Mutating a minibinder against a DUF6985 protein

Our target was a DUF6985 domain-containing protein from Bacillota, or possibly one domain of it.

Target sequence: MLNNLLLNPKEFVIDEIDEIDEIDEIDEIDGENNDIYCKRLIENWTPQLETEMLEAFIRLYYDEMYGNWGPDDEEESKEYWPEISSPADLVKYTGTEVILYALEDAVYVRRKTGNPPYESKNVPVCVILLLNCPWDEDHGWAAVFIDEKFVKVGRDIVDCVWLD

The site combined strands bearing hydrophobic and aromatic side chains with loops rich in acidic ones. Against it sat a 67-residue minibinder with three helices.

Starting design: MTEEEERKIMIRVLSRFVVRLERHARREGVSPTQRDMAERNAGYLRELLAPYRDDPDYRAILEAGRQ

Predicted starting complex, target first:
């Protein structure tokens, strides 16, 4: 199973909170939930799930980024914006290191009509996956998972936590 | 939920995320790539949150907990 993956889930980094000598509401709550949800995603990581995410990043690359900035010189621009036709091509540029975070209360859907629905106690926890984006020095790519299912990617964390 | 309530939740959630990203960047043994990803995302979020520096959650999470 793991040998067919480009991103090794055993190498996914979870932000863990050390609770030995300091307790506050943020550390205690986030740390426990982060471990549970992130570990479940790792345990259920499959080549299909990985491919869904990486192909979504390739679409994001071409739809929102490719050629939109970078060098003015045409030949330099072609080198800066390589052709990426597969997940294996993509990870040559992004690398394989990821960070996982679980965010409670983070998924409040903002509707295009401007008035989001009143949220209930059933707001799902999302796991955010951060991936390096070499074409955007100010931001990193992020992906959202809910219940170990891929939801979306975004050019930054904000695109991922305020879903339409 | 009103836009004001949504904004307050956003500020609290993103402020907590900043703290966690900054802690991640300081973890012993973190790779340069991991540190850079955490620092860039935390910095971006701080720029987005800067207009809300008077918000109680911003102050409690990002200012009062920092030395």
């Amino acid at each position: 199973m793991l040998n067919n993956l480009l991103l090794n889930p055993k190498e996914f980094v979870i932000d863990e909170i050390d609770e030995i000598d300091e307790i506050d509401e943020i550390d205690e709550i986030d740390g426990e939930n982060n471990d549970i949800y992130c570990k479940r995603l790792i345990e259920n990581w499959t080549p299909q799930l990985e491919t869904e995410m990486l192909e979504a990043f390739i679409r994001l690359y071409y739809d929102e980024m490719y050629g939109n900035w970078g060098p003015d010189d045409e030949e330099e621009s072609k080198e800066y914006w390589p052709e990426i036709s597969s997940p294996a091509d993509l990870v040559k540029y992004t690398g394989t290191e990821v960070i996982l975070y679980a965010l409670e209360d983070a998924v409040y859907v903002r509707r295009k009509t401007g008035n989001p629905p009143y949220e209930s106690k059933n707001v799902p926890v999302c796991v955010i996956l951060l991936l390096n984006c070499p074409w955007d020095e100010d931001h990193g790519w992020a992906a959202v998972f809910i219940d170990e299912k891929f939801v979306k990617v975004g050019r930054d964390i904000v695109d991922c936590v305020w879903l339409d | 939920m009103t836009e004001e309530e949504e904004r307050k939740i956003m500020i609290r959630v993103l402020s907590r995320f900043v703290v966690r990203l900054e802690r991640h960047a300081r973890r012993e043994g973190v790779s340069p790539t991991q540190r850079d990803m955490a620092e860039r995302n935390a910095g971006y979020l701080r720029e987005l949150l800067a207009p809300y520096r008077d918000d109680p959650d911003y102050r409690a999470i990002l200012e009062a907990g920092r030395q």

All the structures were computed, and every effect on binding was a judgment from those models rather than a measurement. Each round mutated the best design so far and was compared with it. Mutations always came in threes, so no single one could be assigned the result. Mutated positions are the binder's, and the residues they touched are the target's.

1. We began with E5R+M37Q+Y44R. On the binder's second helix, M37 lay against I99, L131 and N132, while Y44 touched H139 and hydrogen-bonded to D156. E5 had no steady partner. The variant was predicted to be a poorer binder. R44 formed a salt bridge with D156, but Q37 kept only L131. Lost packing at 37 may have outweighed the new charge pair.

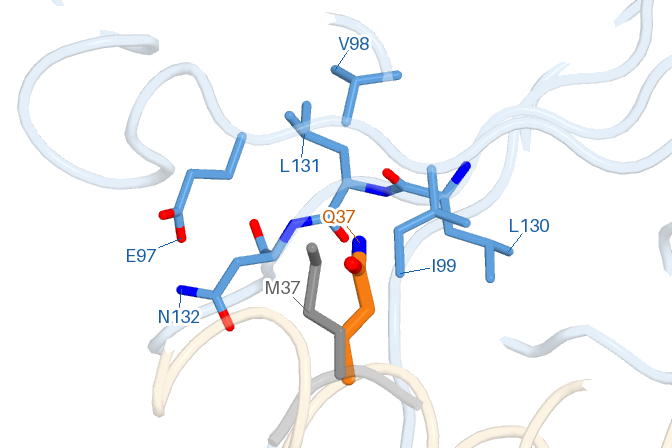
M37Q near target I99, L131 and N132, with the old side chain gray, the new one orange and target residues blue. Only one of the repeated predictions is pictured each time, with dashes for its possible hydrogen bonds; the text goes by what most predictions agree on, which may be fewer bonds.

2. Next came L21D+R27L+I61P. L21, on the first helix, rested on Y101, loop residue R27 grazed D15 and its neighbors, and I61 made no regular contact. Predicted binding fell far short of the starting design's. No reliable placement emerged. Plausibly, a charge suited the aromatic surface badly, or proline disturbed the third helix.

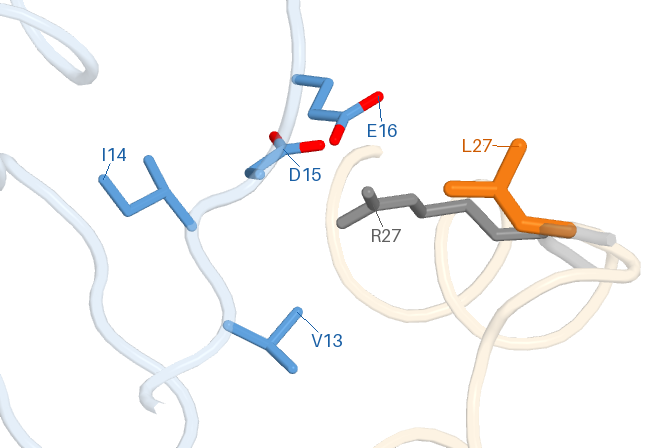
R27L beside target I14, D15 and E16.

3. In V13I+R27Q+N41V, the binder's V13 had touched D105 and A106, R27 had brushed D15, and N41 had lain against L130 and I157. The change sharply decreased predicted affinity. The binder shifted, I13 kept only D105, and V41 merely skimmed D138 and H139. Valine perhaps fitted poorly where asparagine had nestled.

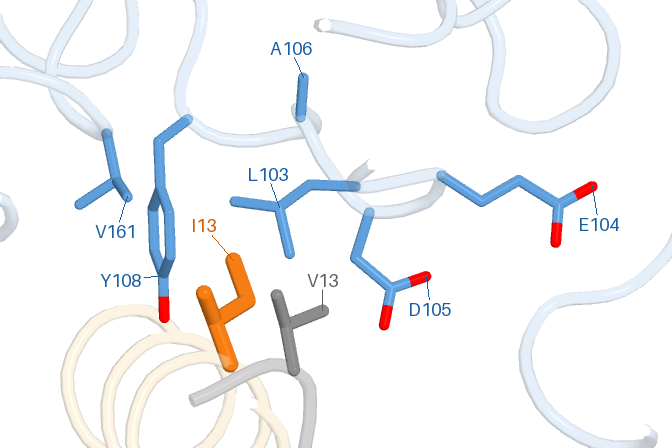
V13I among target L103, D105 and A106.

4. L21Y+R23K+M37A replaced L21 on Y101, R23 at the edge of I17, and M37 on I99, L131 and N132. Computed affinity fell steeply. The model found no convincing arrangement, leaving us to guess that tyrosine crowded Y101 or alanine left a hollow.

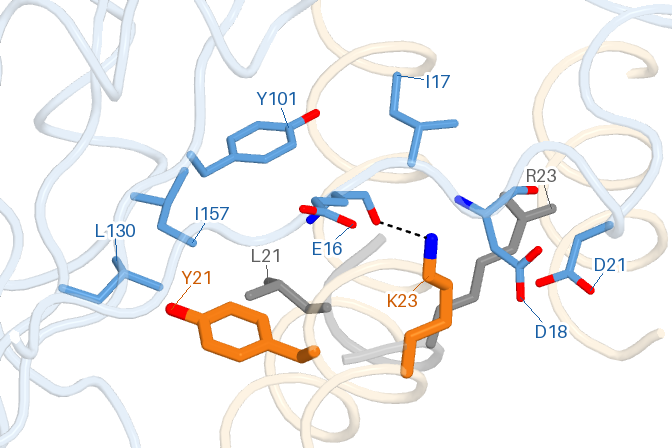
R23K and L21Y near target I17, Y101 and I157.

5. With A38L+R40H+R66A, neither A38 nor R66 had a steady partner, while R40 hydrogen-bonded to the backbone of D136 and E137. The complex was predicted to bind more tightly, and all three mutations were carried forward. L38 reached I99 and Y101, H40 leaned on D138, and A66 stayed free. The binder's H24 also gained a hydrogen bond to Y101. Fuller coverage of the target's strands probably outweighed the contacts lost at its E97.

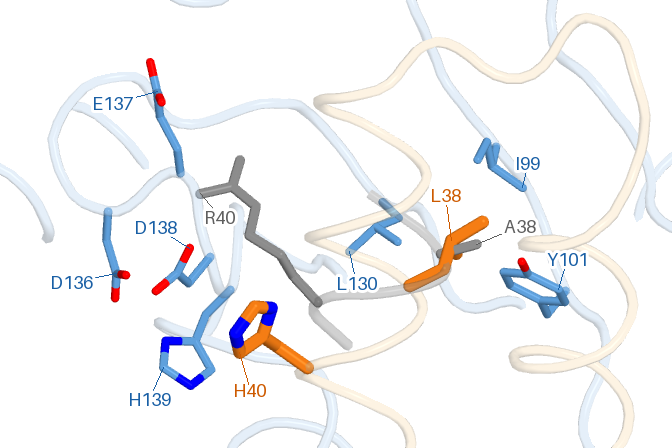
R40H and A38L with target I99, Y101, E137 and D138.

6. T33A+D36N+Y44S lay entirely on the second helix, where T33 grazed N132, D36 grazed D138, and Y44 rested on D156 and V158. This was likely a better binder by prediction, and it became the best design so far, with all three mutations retained. A33 still only brushed N132, but N36 hydrogen-bonded to D138 and the E137 backbone, and S44 to H139. Removing a negative charge beside an acidic loop may have relieved repulsion, while the smaller serine perhaps let the helix settle.

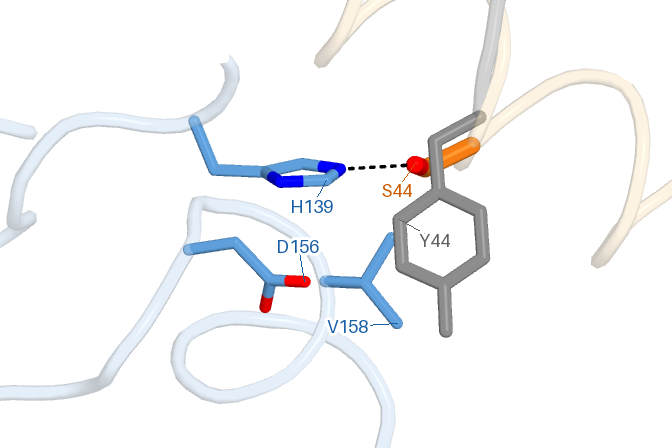
Y44S beside target H139, D156 and V158.

7. Then came F17Y+R23E+N36Q. F17 sat on Y101, L103 and I157, R23 paired with D24 and D27, and N36 bonded to E137 and D138. In the model, the variant badly underperformed the best design so far. The binder moved, Y17 lost I157, E23 found no partner, and Q36 lost the hydrogen bonds. Reversing a charge opposite aspartates was a plausible cost.

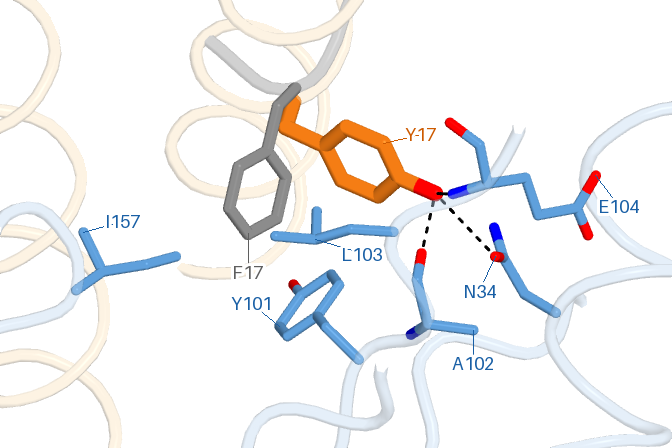
F17Y among target Y101, L103 and I157.

8. Before R20L+M37F+L48I, R20 formed a salt bridge with D30 and hydrogen-bonded to N34 and the A102 backbone. M37 nestled among L130, L131, N132, H139 and G140, and L48 touched W162. The change greatly decreased expected affinity. L20 only leaned on I17, F37 lost L131, and I48 moved to V158. Leucine could not supply arginine's polar bonds, which probably mattered.

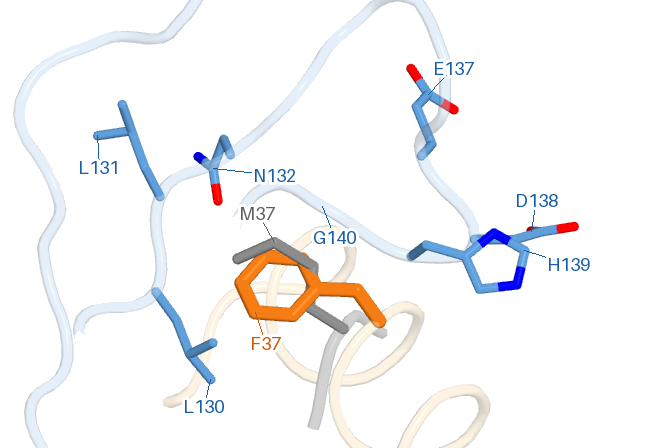
M37F among target L130, L131, N132 and H139.

9. In E6I+L38Q+Y52H, E6 had touched V107 and paired with R111, L38 had covered I99 and Y101, and Y52 had lacked a partner. Predicted affinity stayed about level, and the mutations were not kept. I6 lay against Y108 and R111, while Q38 retained I99 and hydrogen-bonded to Y101. The new contacts seemingly compensated for the old.

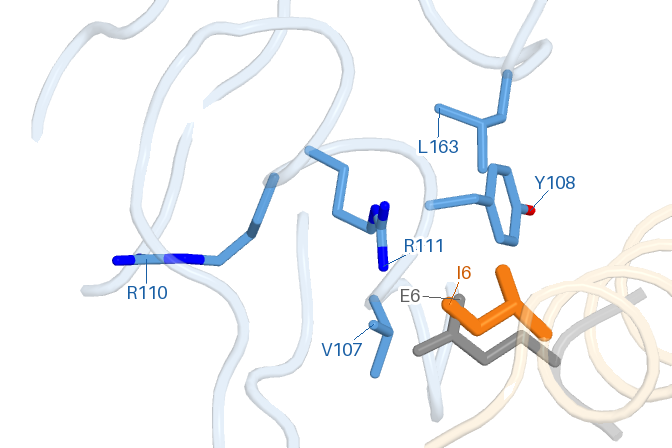
E6I near target V107, Y108 and R111.

10. R7F+M10L+L45K changed R7, which had no regular contact, M10 on Y108 and W162, and L45 on V158. The modelled complex bound less tightly than the best design so far. K45 gained a salt bridge with D156, but L10 lost Y108, and the binder's L14 and L21 lost V161 and I157. Again, a charge pair apparently failed to repay lost packing.

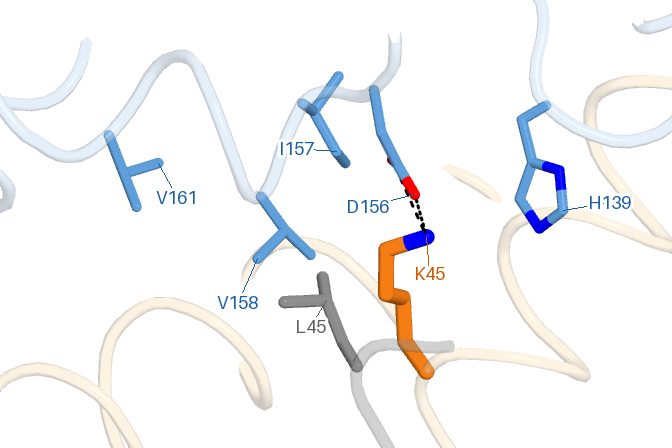
L45K beside target D156, I157 and V158.

11. For I11S+R16K+N41Y, I11 had no steady partner, R16 touched I26 and paired with D30, and N41 hydrogen-bonded to the backbone of H139 and I157. The prediction was a much poorer binder. K16 switched to D24 and D27. Y41 made extensive contacts, bonding to the G140 and W141 backbone, but the binder's M37 lost L131 and N132. The ring may have displaced neighboring packing.

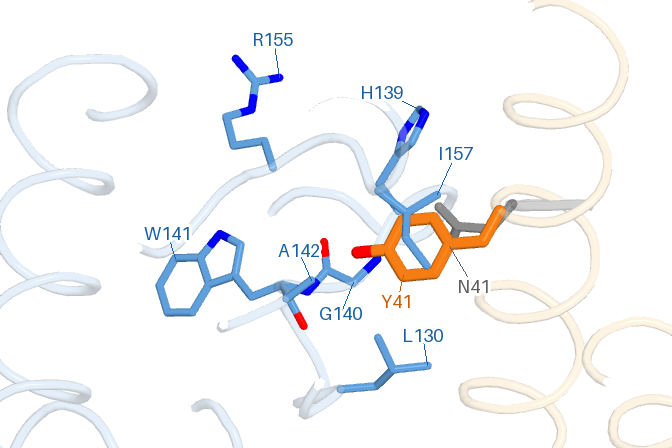
N41Y among target H139, G140, W141 and I157.

12. R20N+L21Q+I61E altered R20, bonded to D30, N34 and A102, along with L21 on Y101 and I157, and I61, which grazed I26. Its computed binding trailed the best design so far by a wide margin. The binder shifted, N20 bonded to D15 and E16 instead, and Q21 bonded to Y101 but lost I157. These polar replacements seemingly could not hold the original seating.

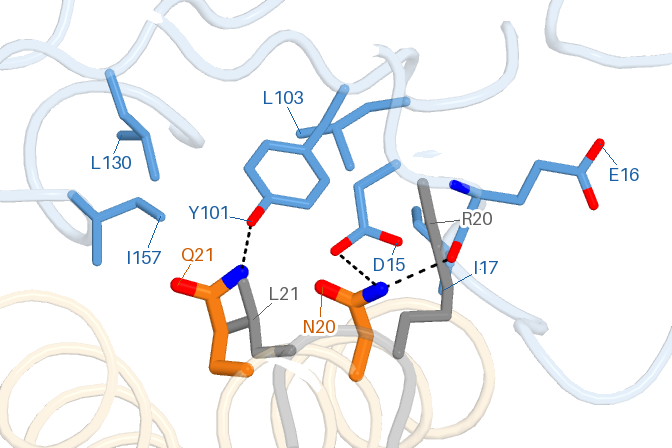
R20N and L21Q near target D15, E16, Y101 and I157.

13. With E6Q+M37A+N41K, the original partners were V107 and R111 for E6, the pocket around L130 for M37, and the H139 and I157 backbone for N41. The change cut predicted affinity drastically. No trustworthy complex emerged. Shrinking 37 while lengthening 41 may have spoiled the second helix's fit.

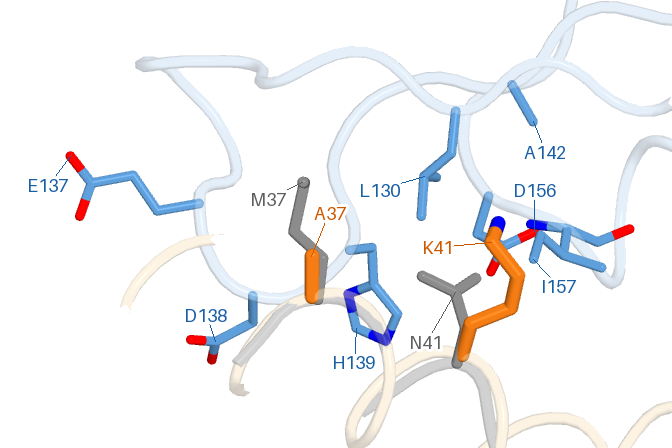
N41K and M37A, overlaid on the earlier design's pose, near target L130, H139 and I157.

14. In E6D+S31A+S44R, E6 had paired with R111, loop residue S31 had skimmed E97, and S44 had bonded to H139. Expected affinity dropped sharply. D6 only brushed Y118. R44 paired with D156, but the binder's N36 lost its hydrogen bonds. As in round 1, arginine at 44 accompanied a decline, perhaps because its bulk unsettled the helix.

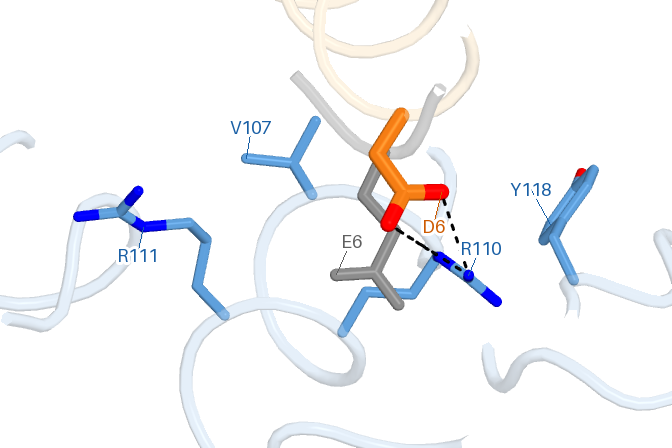
E6D near target V107, R111 and Y118.

15. R20Y+R27Y+N41F replaced R20, bonded to D30, N34 and A102, R27, now paired with D15, and N41, bonded to the target's backbone. The complex was predicted to bind far less tightly. The binder shifted, Y20 rested on Y101, and Y27 had no partner. F41 packed broadly, including against W141, but aromatic contact apparently could not replace the polar bonds.

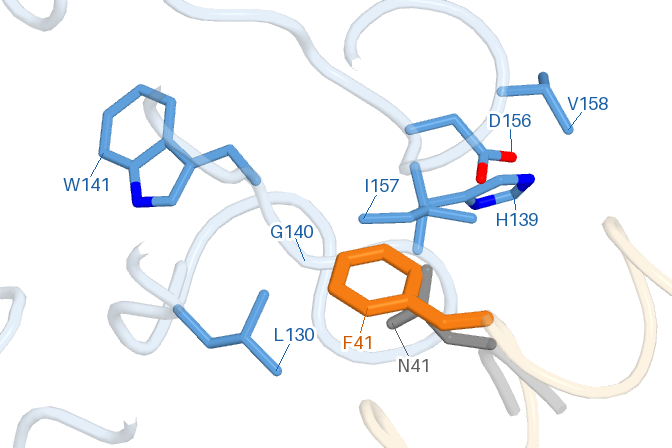
N41F among target L130, H139, W141 and I157.

16. E6Q+R20H+R27L involved the salt bridges from E6 to R111, R20 to D30, and R27 to D15. The model suggested a poorer binder. Q6 lay on Y108, H20 touched I17, and L27 had no steady contact. The loss of charge pairing was the likely reason.

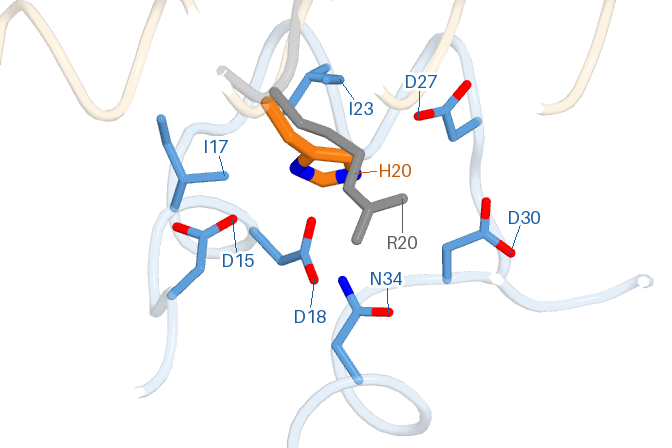
R20H near target I17, D30 and N34.

17. In E6K+K8A+F17M, E6 had paired with R111, K8 had lacked a partner, and F17 had covered Y101, L103 and I157. Predicted binding underperformed the best design so far. K6 turned to P116 and Y118, and A8 stayed free. M17 lost I157, just as tyrosine had, suggesting that phenylalanine fitted this hydrophobic patch especially well.

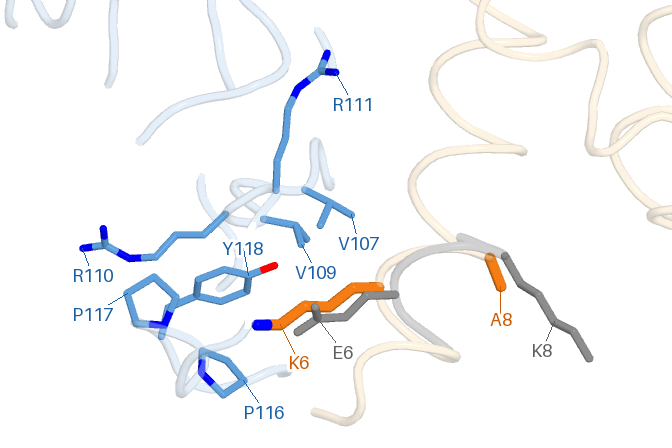
E6K and K8A near target V107, R111, P116 and Y118.

The best design overall came from round 6 and carried T33A+D36N+A38L+R40H+Y44S+R66A. Its modelled interface was confident, and it was predicted to bind far better than the start.

Final design: MTEEEERKIMIRVLSRFVVRLERHARREGVSPAQRNMLEHNAGSLRELLAPYRDDPDYRAILEAGAQ

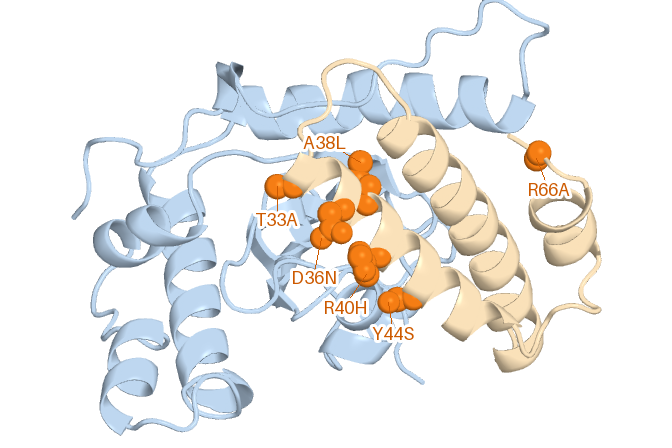
The whole final complex, with the target pale blue, the binder pale orange and side chains that differ from the start as orange spheres.

So what did this target want? The predictions favored a hydrophobic center, with the binder's F17 and L21 over the target's Y101 and I157, and flexible M37 by the target's L130. The binder's M10, L14, L45 and L48 extended that packing toward the target's Y108, V158, V161 and W162. Binder position 38 seemed to need enough reach for the target's I99 and Y101, whether from leucine or glutamine.

Around that center, they favored arginines at binder positions 16, 20, 23 and 27, facing the target's aspartates. Small, neutral hydrogen-bonding side chains, the binder's N36, N41 and S44, suited the target's loop around H139. Binder position 6 looked more negotiable, tolerating isoleucine in one combination.

The predictions argued against replacing the binder's R20, N41, F17, L21 or M37, since every variant that did so fared worse, though always alongside other mutations. They also discouraged trading snug packing for a salt bridge to the target's D156.